# Reading a nanobody interface on the ribonuclease P protein

A phenylalanine on a helix is the landmark of this site, set beside a β-sheet and among several arginines. It belongs to our target, the protein component of ribonuclease P from Gammaproteobacteria.

Target sequence: MARTPHGFPRPARLTRPSEFRRVFAHPRRSSDRYLTVLAAPNDLGHPRLGLAISRKVSPRAVERNRIKRLIRERFRHLQAELGNLDFVVIGRHGLSQVPAAQLNEILERHWKRLSRQSGNAS

Starting nanobody: QVQLVESGGGLVQPGGSLRLSCAASGFSISLWMITWVRQAPGKGPEWIAVILGDYFTWRTDSTKGRFTISRDNAKNTLYLQMTSLKPEDTALYYCAKKRTVDNPREYRGPGTQVTVSS

The predicted pose of the binder on its target:
């Protein structure tokens, strides 16, 4: 079995309130001026993504949807590297003005930092 | 040094309103993730709201449209405005400063009782 699907699997999204609450219970957090990313372990064998891109990011729905699409696309490209974590990406003020290339760099930095939690040596 | 003190609970009739307060000391509410939690007798805790800074609020669906969260940074106080109260809202309500992996201590207040009864 060598082939993997190209698509973003449907189970890779957090959609239910209980899924969000589980991340909120004991999150790891990585923040900058544009984003806060929360993470919590899961037992699923793959990462999942939840988004909180509100009107505080932009009053324009088309801009919020563009940002959501960019985040999902980058997540899909990185998902094999992100481990068994549920992530919530929270947009902050100013995010809508960040160029796409910079957004990708910021996302990758947060996600990879949170994925490398092995600093908790026992 | 870190304290959270809730107030504003009481006995109210169905359909009534209450505003709960969560006064914090020893830390700034603007910098930390704070939750509102309720616990009815004999039941587990139910998270009803999460607040992070001035840019993120999450609320559970069960209170959507009836409970509103606000804050006063000058008084270092969070508020939970409750309207259209139902007997099912009867619970001890408390707020908590959430722990994270990097900051493992969680602090919570003693809570304030809300009783909705005719």
């Amino acid at each position: 079995m060598a082939r993997t699907p190209h698509g973003f699997p449907r189970p890779a999204r957090l959609t239910r309130p209980s899924e969000f609450r589980r991340v909120f219970a004991h999150p790891r957090r990585s923040s900058d001026r544009y984003l806060t990313v929360l993470a919590a372990p899961n037992d699923l064998g793959h990462p999942r993504l939840g988004l909180a891109i509100s009107r505080k990011v932009s009053p324009r729905a088309v801009e919020r949807n563009r940002i959501k699409r960019l985040i999902r696309e980058r997540f899909r490209h990185l998902q094999a590297e992100l481990g068994n974590l549920d992530f919530v990406v929270i947009g902050r003020h100013g995010l809508s003005q960040v160029p796409a290339a910079q957004l990708n760099e910021i996302l990758e930095r947060h996600w990879k930092r949170l994925s490398r939690q092995s600093g908790n040596a026992s | 040094q870190v304290q959270l003190v809730e107030s504003g609970g009481g006995l109210v009739q169905p359909g009534g309103s209450l505003r709960l307060s969560c006064a914090a000391s020893g830390f700034s509410i603007s910098l930390w993730m704070i939750t509102w939690v309720r616990q009815a007798p004999g039941k587990g805790p139910e998270w009803i709201a999460v607040i992070l800074g001035d840019y993120f609020t999450w609320r559970t669906d069960s209170t959507k449209g009836r409970f509103t969260i606000s804050r006063d940074n000058a008084k270092n106080t969070l508020y939970l405005q409750m309207t259209s109260l139902k007997p099912e809202d009867t619970a001890l309500y408390y707020c908590a400063k959430k722990r994270t992996v990097d900051n493992p201590r969680e602090y919570r207040g003693p809570g304030t009782q809300v009783t909705v009864s005719s």

Numbering runs sequentially along each chain and follows no antibody scheme. All structures and binding changes here come from computational prediction, and none is measured.

That landmark is Phe24. At the start, the nanobody surrounds it with framework Trp47 and with Val50, Phe56 and Trp58 of CDR2, while CDR1 and CDR3 reach the target's Pro27 and Arg28. Each step makes substitutions in the parent sequence, meaning the best design so far, and is judged against it.

## Step 1

Q: What does p.Val101Asp in CDR3 do?

A: It gives a better predicted binder, which becomes the parent sequence. Valine and aspartate both lie against the target's Arg28. A negative charge may suit that neighbor, but the contact is unchanged and does not itself explain the gain.

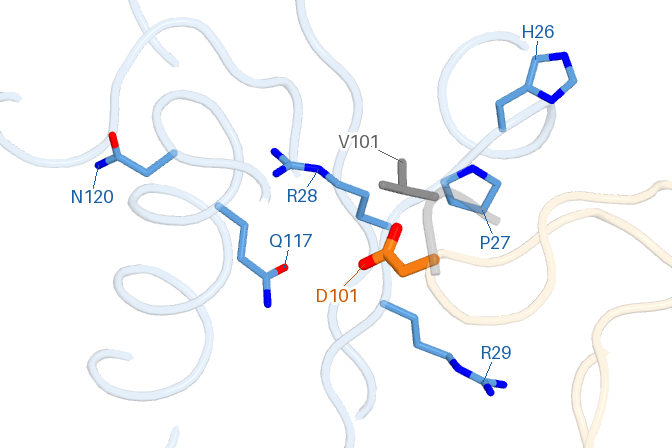
The p.Val101Asp substitution, with the old side chain gray, the new one orange, and target residues including Arg28 and Arg29 blue. Throughout, dashed lines are the polar contacts of just the one model drawn; the description keeps to bonds found in a majority of the models.

## Step 2

Q: How does p.Tyr55Gln in CDR2 fare?

A: The predicted effect is strongly negative, so Tyr55 stays. The tyrosine hydrogen-bonds to the target's Thr36 and rests against Thr36, Ile90 and Arg92. With glutamine, no reliable binding arrangement emerges. Glutamine can form hydrogen bonds, but probably cannot replace the ring's broad, flat surface.

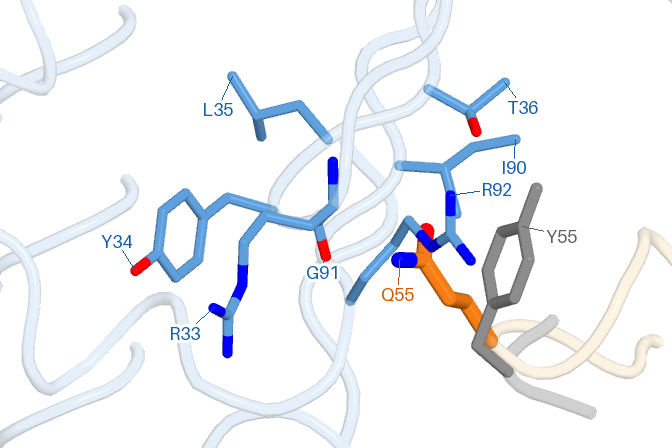
The p.Tyr55Gln variant laid onto the parent's pose, near target Thr36, Ile90 and Arg92.

## Step 3

Q: What happens when p.Leu31Asp in CDR1 joins p.Arg99Gly and p.Asp101Val in CDR3?

A: Predicted binding is essentially unchanged, and the parent sequence stands. Leu31 only grazes the target's Arg29, whereas Asp31 makes a backbone hydrogen bond to it. Gly99 keeps a faint contact with target Pro27 but loses the one with His26, and Val101 meets target Arg28 and Gln117. These changes may be individually small or may cancel.

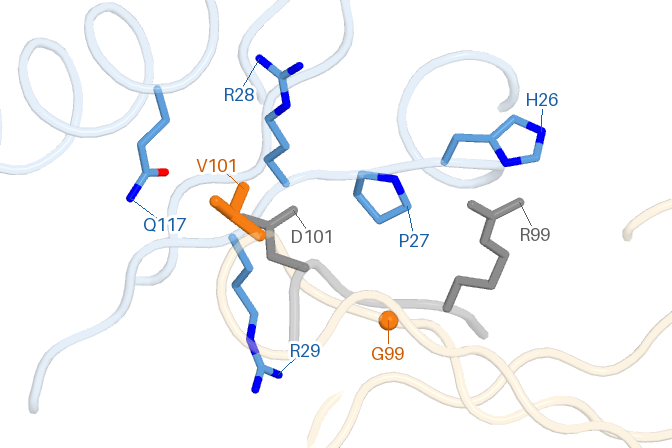
The p.Asp101Val and p.Arg99Gly substitutions beside target His26, Pro27, Arg28 and Gln117.

## Step 4

Q: And p.Phe56Met in CDR2 with p.Asp101Gln in CDR3?

A: This is a far poorer predicted binder and is set aside. In the parent sequence, Phe56 fits against the target's Phe24, Ala52 and Ile90, and Asp101 against its Arg28. The variant cannot be placed with confidence. Flexible methionine may fill that hydrophobic patch less well than a ring, though the two substitutions cannot be separated.

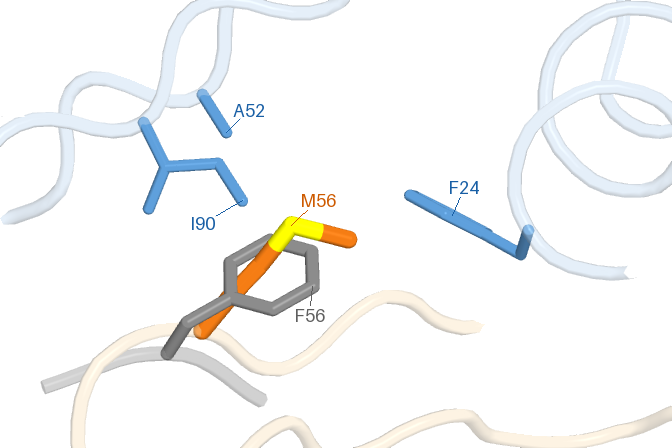
The p.Phe56Met substitution among target Phe24, Ala52 and Ile90.

## Step 5

Q: What follows from p.Lys98Gly in CDR3?

A: The predicted effect is negative, and Lys98 is kept. The lysine touches the target's Ala25 and hydrogen-bonds to its backbone, while the glycine variant's placement is uncertain. Glycine has no side chain to donate that bond and may also loosen the loop.

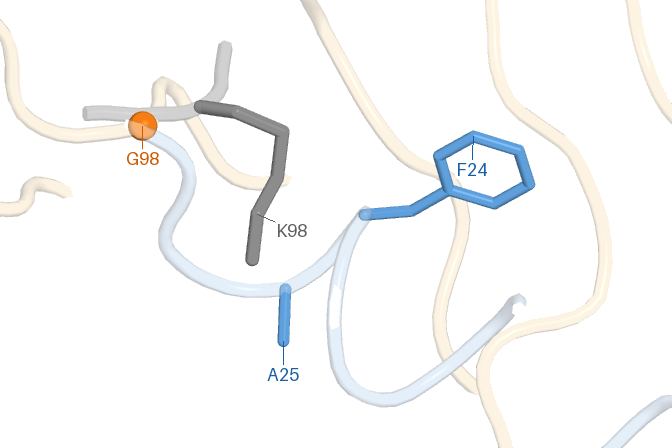
The p.Lys98Gly substitution next to target Phe24 and Ala25.

## Step 6

Q: Suppose we combine p.Val50Leu in CDR2 with p.Arg99Phe and p.Asp101Asn in CDR3?

A: A much poorer predicted binder results, and nothing carries forward. The parent's Val50 sits against target Phe24, its Arg99 brushes target His26 and Pro27, and its Asp101 meets target Arg28. The variant has no dependable pose. The longer leucine might crowd Phe24, but the two lost charges could also matter.

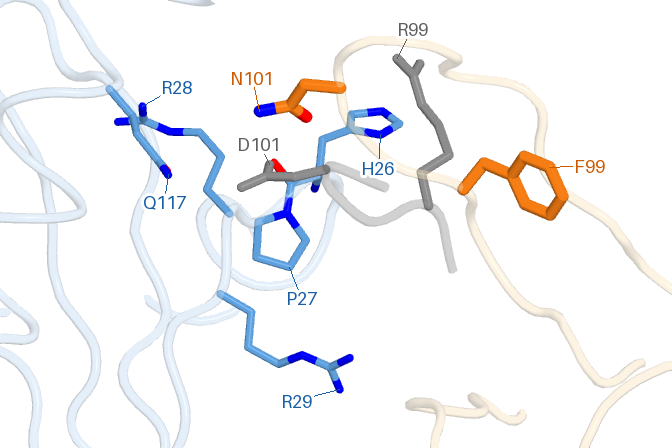
The p.Asp101Asn and p.Arg99Phe substitutions laid onto the parent's pose, near target His26, Pro27 and Arg28.

## Step 7

Q: What about three CDR2 neighbors together: p.Asp54Glu, p.Tyr55Glu and p.Phe56Tyr?

A: Their predicted effect is strongly negative, so the parent sequence remains. Asp54 ordinarily makes a backbone hydrogen bond to the target's Lys56, and the two rings after it both contact target Ile90. No clear complex is predicted for the variant. Added polarity plausibly suits this largely hydrophobic surface badly.

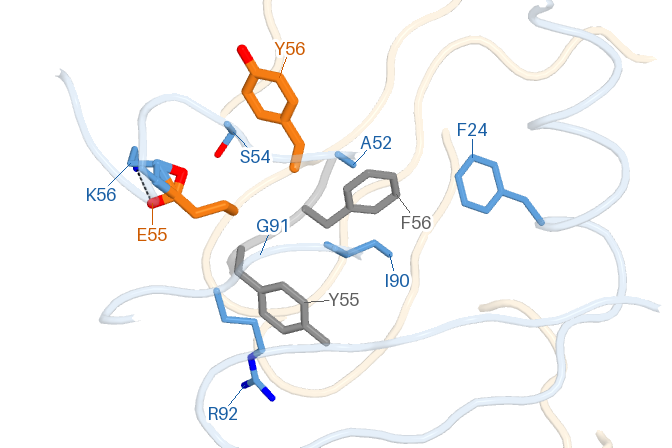
The p.Tyr55Glu and p.Phe56Tyr substitutions with target Phe24, Lys56, Ile90 and Arg92.

## Step 8

Q: Where do p.Leu52Lys and p.Asp54Glu in CDR2, plus p.Asp101Tyr in CDR3, lead?

A: They give a far poorer predicted binder, which is dropped. The original residues contact the target's Thr36, Lys56 and Arg28, respectively, and their replacements cannot be reliably located. Lysine brings positive charge toward an already basic protein, which is one possible cause.

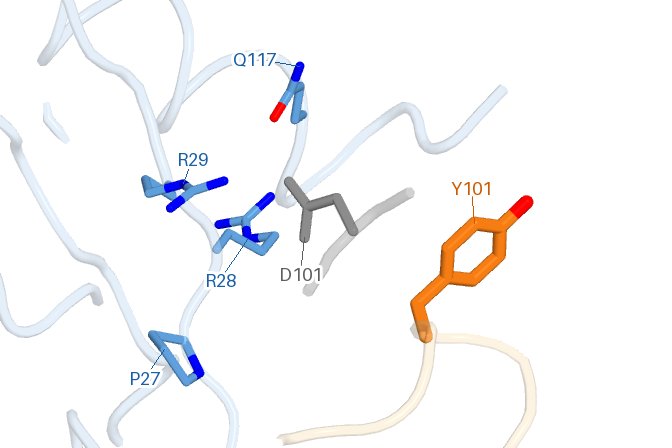
The p.Asp101Tyr substitution laid onto the parent's pose, beside target Arg28 and Gln117.

## Step 9

Q: What comes of p.Leu31Asp and p.Trp32Ala in CDR1 with p.Asp101Val in CDR3?

A: The predicted effect is positive, and all three enter the parent sequence. Trp32 has no steady target contact, whereas Ala32 lightly touches the target's Arg29. Position 31 still grazes that arginine, position 101 still meets target Arg28, and the binder's Leu52 now leans on Arg29 too.

Step 3 shares two of these substitutions and is neutral. That hints that removing the bulky tryptophan helps, although the two variants also differ at position 99.

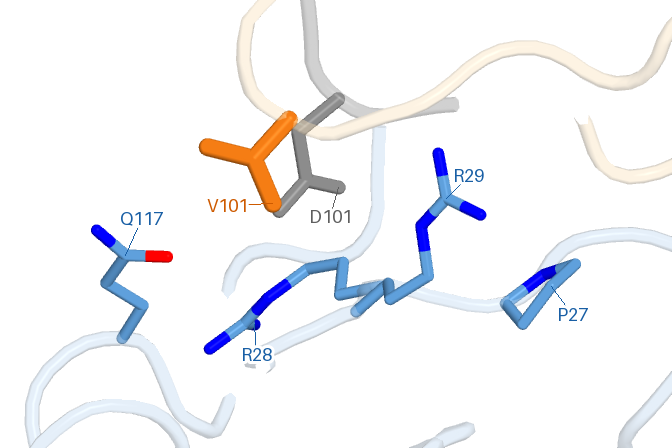
The p.Asp101Val substitution near target Pro27, Arg28, Arg29 and Gln117.

## Step 10

Q: How does the design respond to p.Tyr55Leu in CDR2?

A: It becomes a much poorer predicted binder, so tyrosine is retained. The contacts with target Thr36, Ile90 and Arg92 give way to an uncertain pose. Leucine is hydrophobic but branched and has no hydroxyl, suggesting that a greasy side chain alone is not enough.

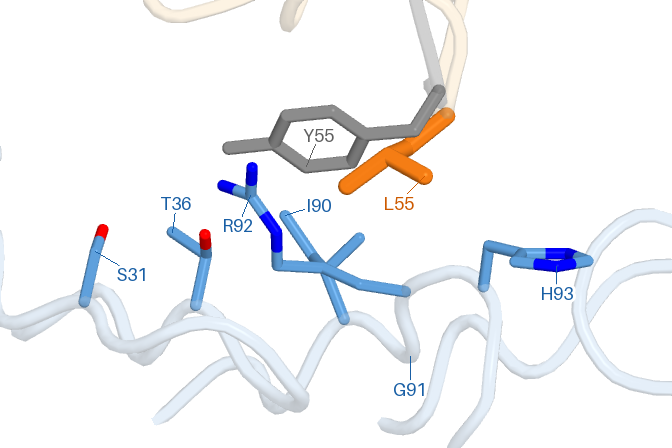
The p.Tyr55Leu substitution facing target Thr36, Ile90 and Arg92.

## Step 11

Q: What do we expect from p.Asp31Thr in CDR1 with p.Tyr55Trp and p.Phe56Gly in CDR2?

A: The predicted effect is sharply negative, and the parent sequence holds. Asp31 only skims target Arg29, but Tyr55 and Phe56 cover the patch around target Ile90. The variant finds no convincing placement. Glycine removes one ring and tryptophan enlarges the other, and either could spoil the fit.

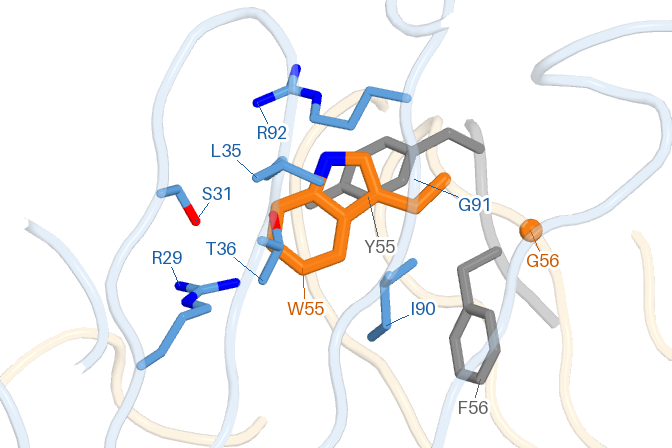
The p.Tyr55Trp and p.Phe56Gly substitutions laid onto the parent's pose, by target Thr36, Ile90 and Arg92.

## Step 12

Q: What is the result of p.Asp31Trp in CDR1 with p.Val50Tyr in CDR2?

A: The pair makes a far poorer predicted binder and is discarded. Large aromatics replace Asp31, at the edge of target Arg29, and Val50, directly against target Phe24, leaving the complex unresolved. As in step 6, position 50 may lack room, but neither step isolates it.

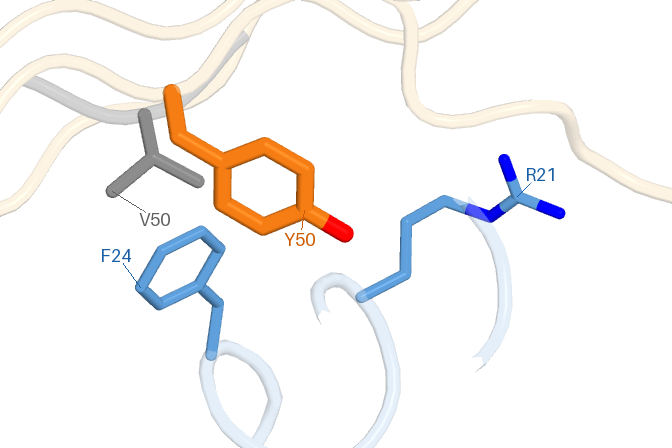
The p.Val50Tyr substitution beside target Arg21 and Phe24.

## Step 13

Q: What does p.Tyr55Asp do in CDR2?

A: Its predicted effect is strongly negative, and Tyr55 remains. Tyrosine spans the target's Thr36, Ile90 and Arg92, while aspartate yields no trustworthy pose. An acid might seem a natural partner for Arg92, but this short side chain presumably cannot replace the ring's packing.

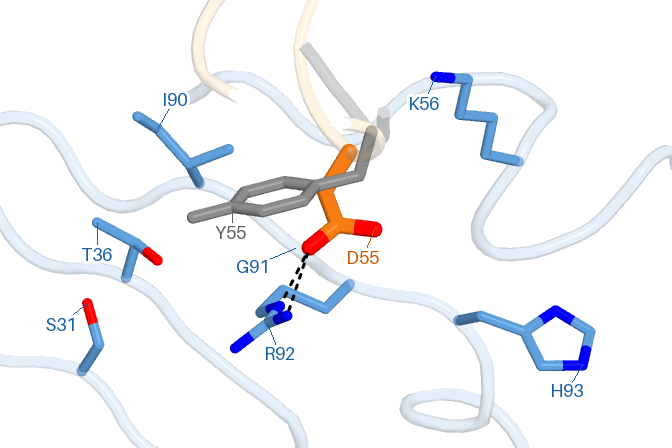
The p.Tyr55Asp substitution with target Thr36, Lys56, Ile90 and Arg92.

## Step 14

Q: And p.Tyr55Phe at the same position?

A: This is a poorer predicted binder and is not adopted. Phenylalanine still lies against the target's Thr36, Ile90 and Arg92, but the hydrogen bond to Thr36 goes with the hydroxyl. The loss is milder than with glutamine, leucine or aspartate, suggesting that the ring supports the pose and the hydroxyl adds to it.

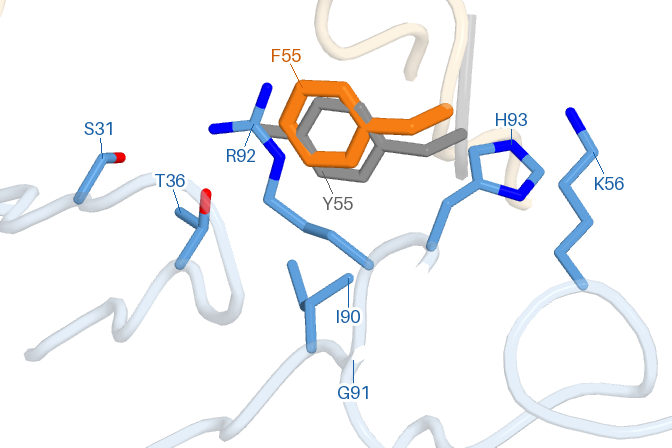
The p.Tyr55Phe substitution against target Thr36, Ile90 and Arg92.

## Step 15

Q: How do p.Tyr55Val and p.Phe56Leu in CDR2 fare alongside p.Thr100Ser in CDR3?

A: Together they have a large negative predicted effect, leaving the parent sequence in place. Both rings around target Ile90 become smaller aliphatic groups, and no firm pose is found. Thr100 has only a glancing contact with target Arg29, so the rings are the likelier explanation.

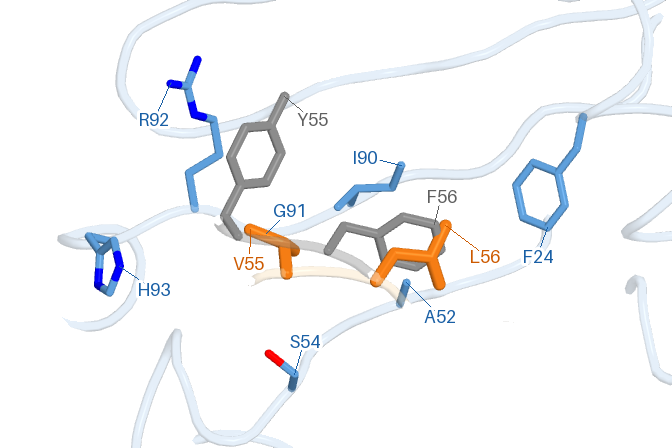
The p.Tyr55Val and p.Phe56Leu substitutions near target Phe24, Ala52, Ile90 and Arg92.

## Step 16

Q: What if p.Val50Asn and p.Tyr55Phe in CDR2 accompany p.Asp102Pro in CDR3?

A: The variant is a much poorer predicted binder and is left behind. In the parent sequence, Val50 contacts target Phe24, Tyr55 bonds to target Thr36, and Asp102 just reaches target Arg113. Phe55 alone preserves a pose in step 14, whereas this combination does not. That implicates polar asparagine beside a hydrophobic ring, proline constraining CDR3, or both.

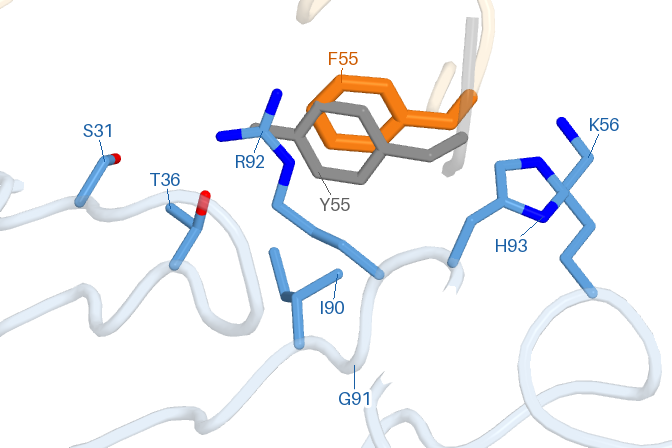
The p.Tyr55Phe substitution amid target Ser31, Thr36, Ile90 and Arg92.

## Step 17

Q: What happens with p.Tyr55Asn and p.Phe56Tyr in CDR2?

A: The predicted effect is strongly negative, and neither is kept. The parent's rings reach from target Thr36 and Arg92 across to Phe24 and Ala52, while the variant's position is in doubt. Asparagine lacks the ring that position 55 appears to need, and Tyr56 would bring a hydroxyl to a nonpolar patch.

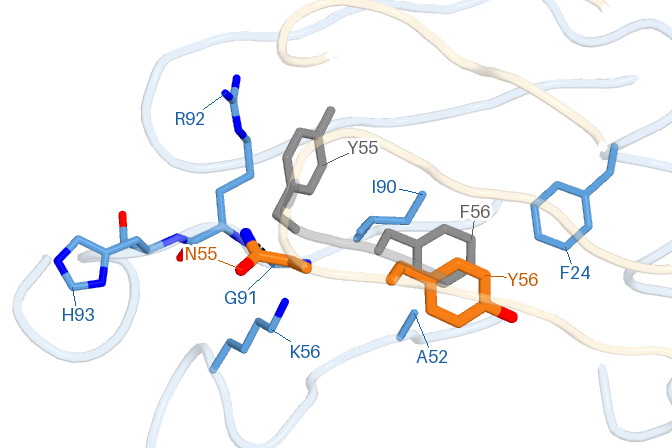
The p.Tyr55Asn and p.Phe56Tyr substitutions by target Phe24, Ala52, Ile90 and Arg92.

## Step 18

Q: What of p.Met33Glu in CDR1 with p.Lys98Arg in CDR3?

A: A far poorer predicted binder emerges, so the parent sequence is unchanged. Met33 nestles among the target's Phe24, Pro27 and Leu38, and Lys98 bonds to the backbone of target Ala25. The new contacts cannot be assigned. Burying glutamate among nonpolar residues is probably costly, and arginine may not reproduce lysine's geometry.

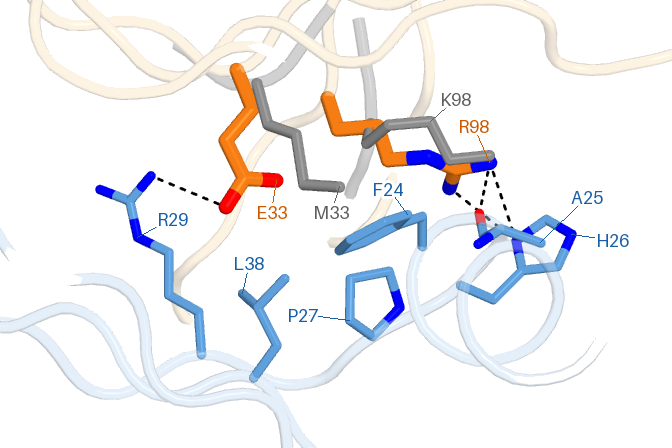
The p.Lys98Arg and p.Met33Glu substitutions with target Phe24, Ala25, Pro27 and Leu38.

## Step 19

Q: What follows from p.Ala32Asp in CDR1 with p.Arg99Gly in CDR3?

A: This is a far better predicted binder and becomes the parent sequence. Where Ala32 only brushes the target's Arg29, Asp32 forms a salt bridge with it. Position 99 trades a faint contact with target His26 for a backbone hydrogen bond to Arg29. The binder's Met33 now packs against that arginine and its Lys98 gains a backbone hydrogen bond to it, while its Leu52 lets go. Framework Trp47 also reaches target His26.

Adding an acid and removing a bulky cation plausibly make a better home for Arg29. Gly99 also appears in the neutral step 3, but neither substitution is tested alone, so the credit belongs to the pair.

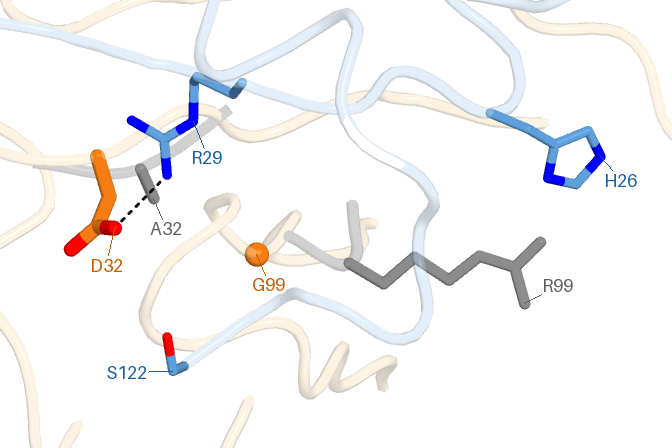
The p.Arg99Gly and p.Ala32Asp substitutions around target His26, Arg29 and Ser122.

## The resulting design

The step 19 variant is the best overall and a far better predicted binder than the start. It differs from the start by p.Leu31Asp, p.Trp32Asp and p.Arg99Gly, and its interface is modelled with confidence.

Final sequence: QVQLVESGGGLVQPGGSLRLSCAASGFSISDDMITWVRQAPGKGPEWIAVILGDYFTWRTDSTKGRFTISRDNAKNTLYLQMTSLKPEDTALYYCAKKGTVDNPREYRGPGTQVTVSS

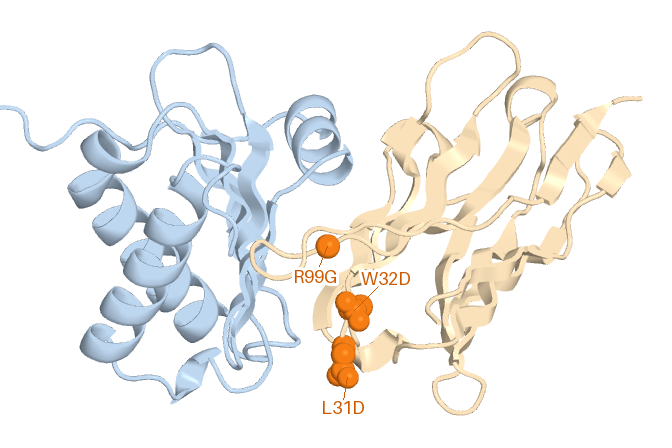
The whole final complex, with the target pale blue, the binder pale orange, and side chains that differ from the start as orange spheres.

## What this target wants

The predictions favor an aromatic core in CDR2. Tyrosine at binder position 55 offers a ring for target Ile90 and Arg92 and a hydroxyl for Thr36, and it outperforms every single replacement tried. Around target Phe24, the favored designs keep aromatic Phe56, Trp58 and Trp47, compact Val50 and nonpolar Met33. The evidence for positions 33, 50 and 56 comes only from combined substitutions, and those two tryptophans are never varied.

Beside this core, the predictions favor surrounding the target's Arg29, with aspartate at binder position 32 and glycine at 99. Lysine suits position 98, where it bonds to the backbone of target Ala25. Position 101 accepts valine or aspartate against target Arg28. In the final model, the binder's Asp102 also pairs with target Arg113, and its Thr60 hydrogen-bonds to target Arg21.

The predictions argue most directly against replacing the binder's Tyr55 or stripping the side chain from its Lys98. More tentatively, they advise against changing Phe56, making position 50 larger or polar, and putting charge at the hydrophobic positions 33 and 52.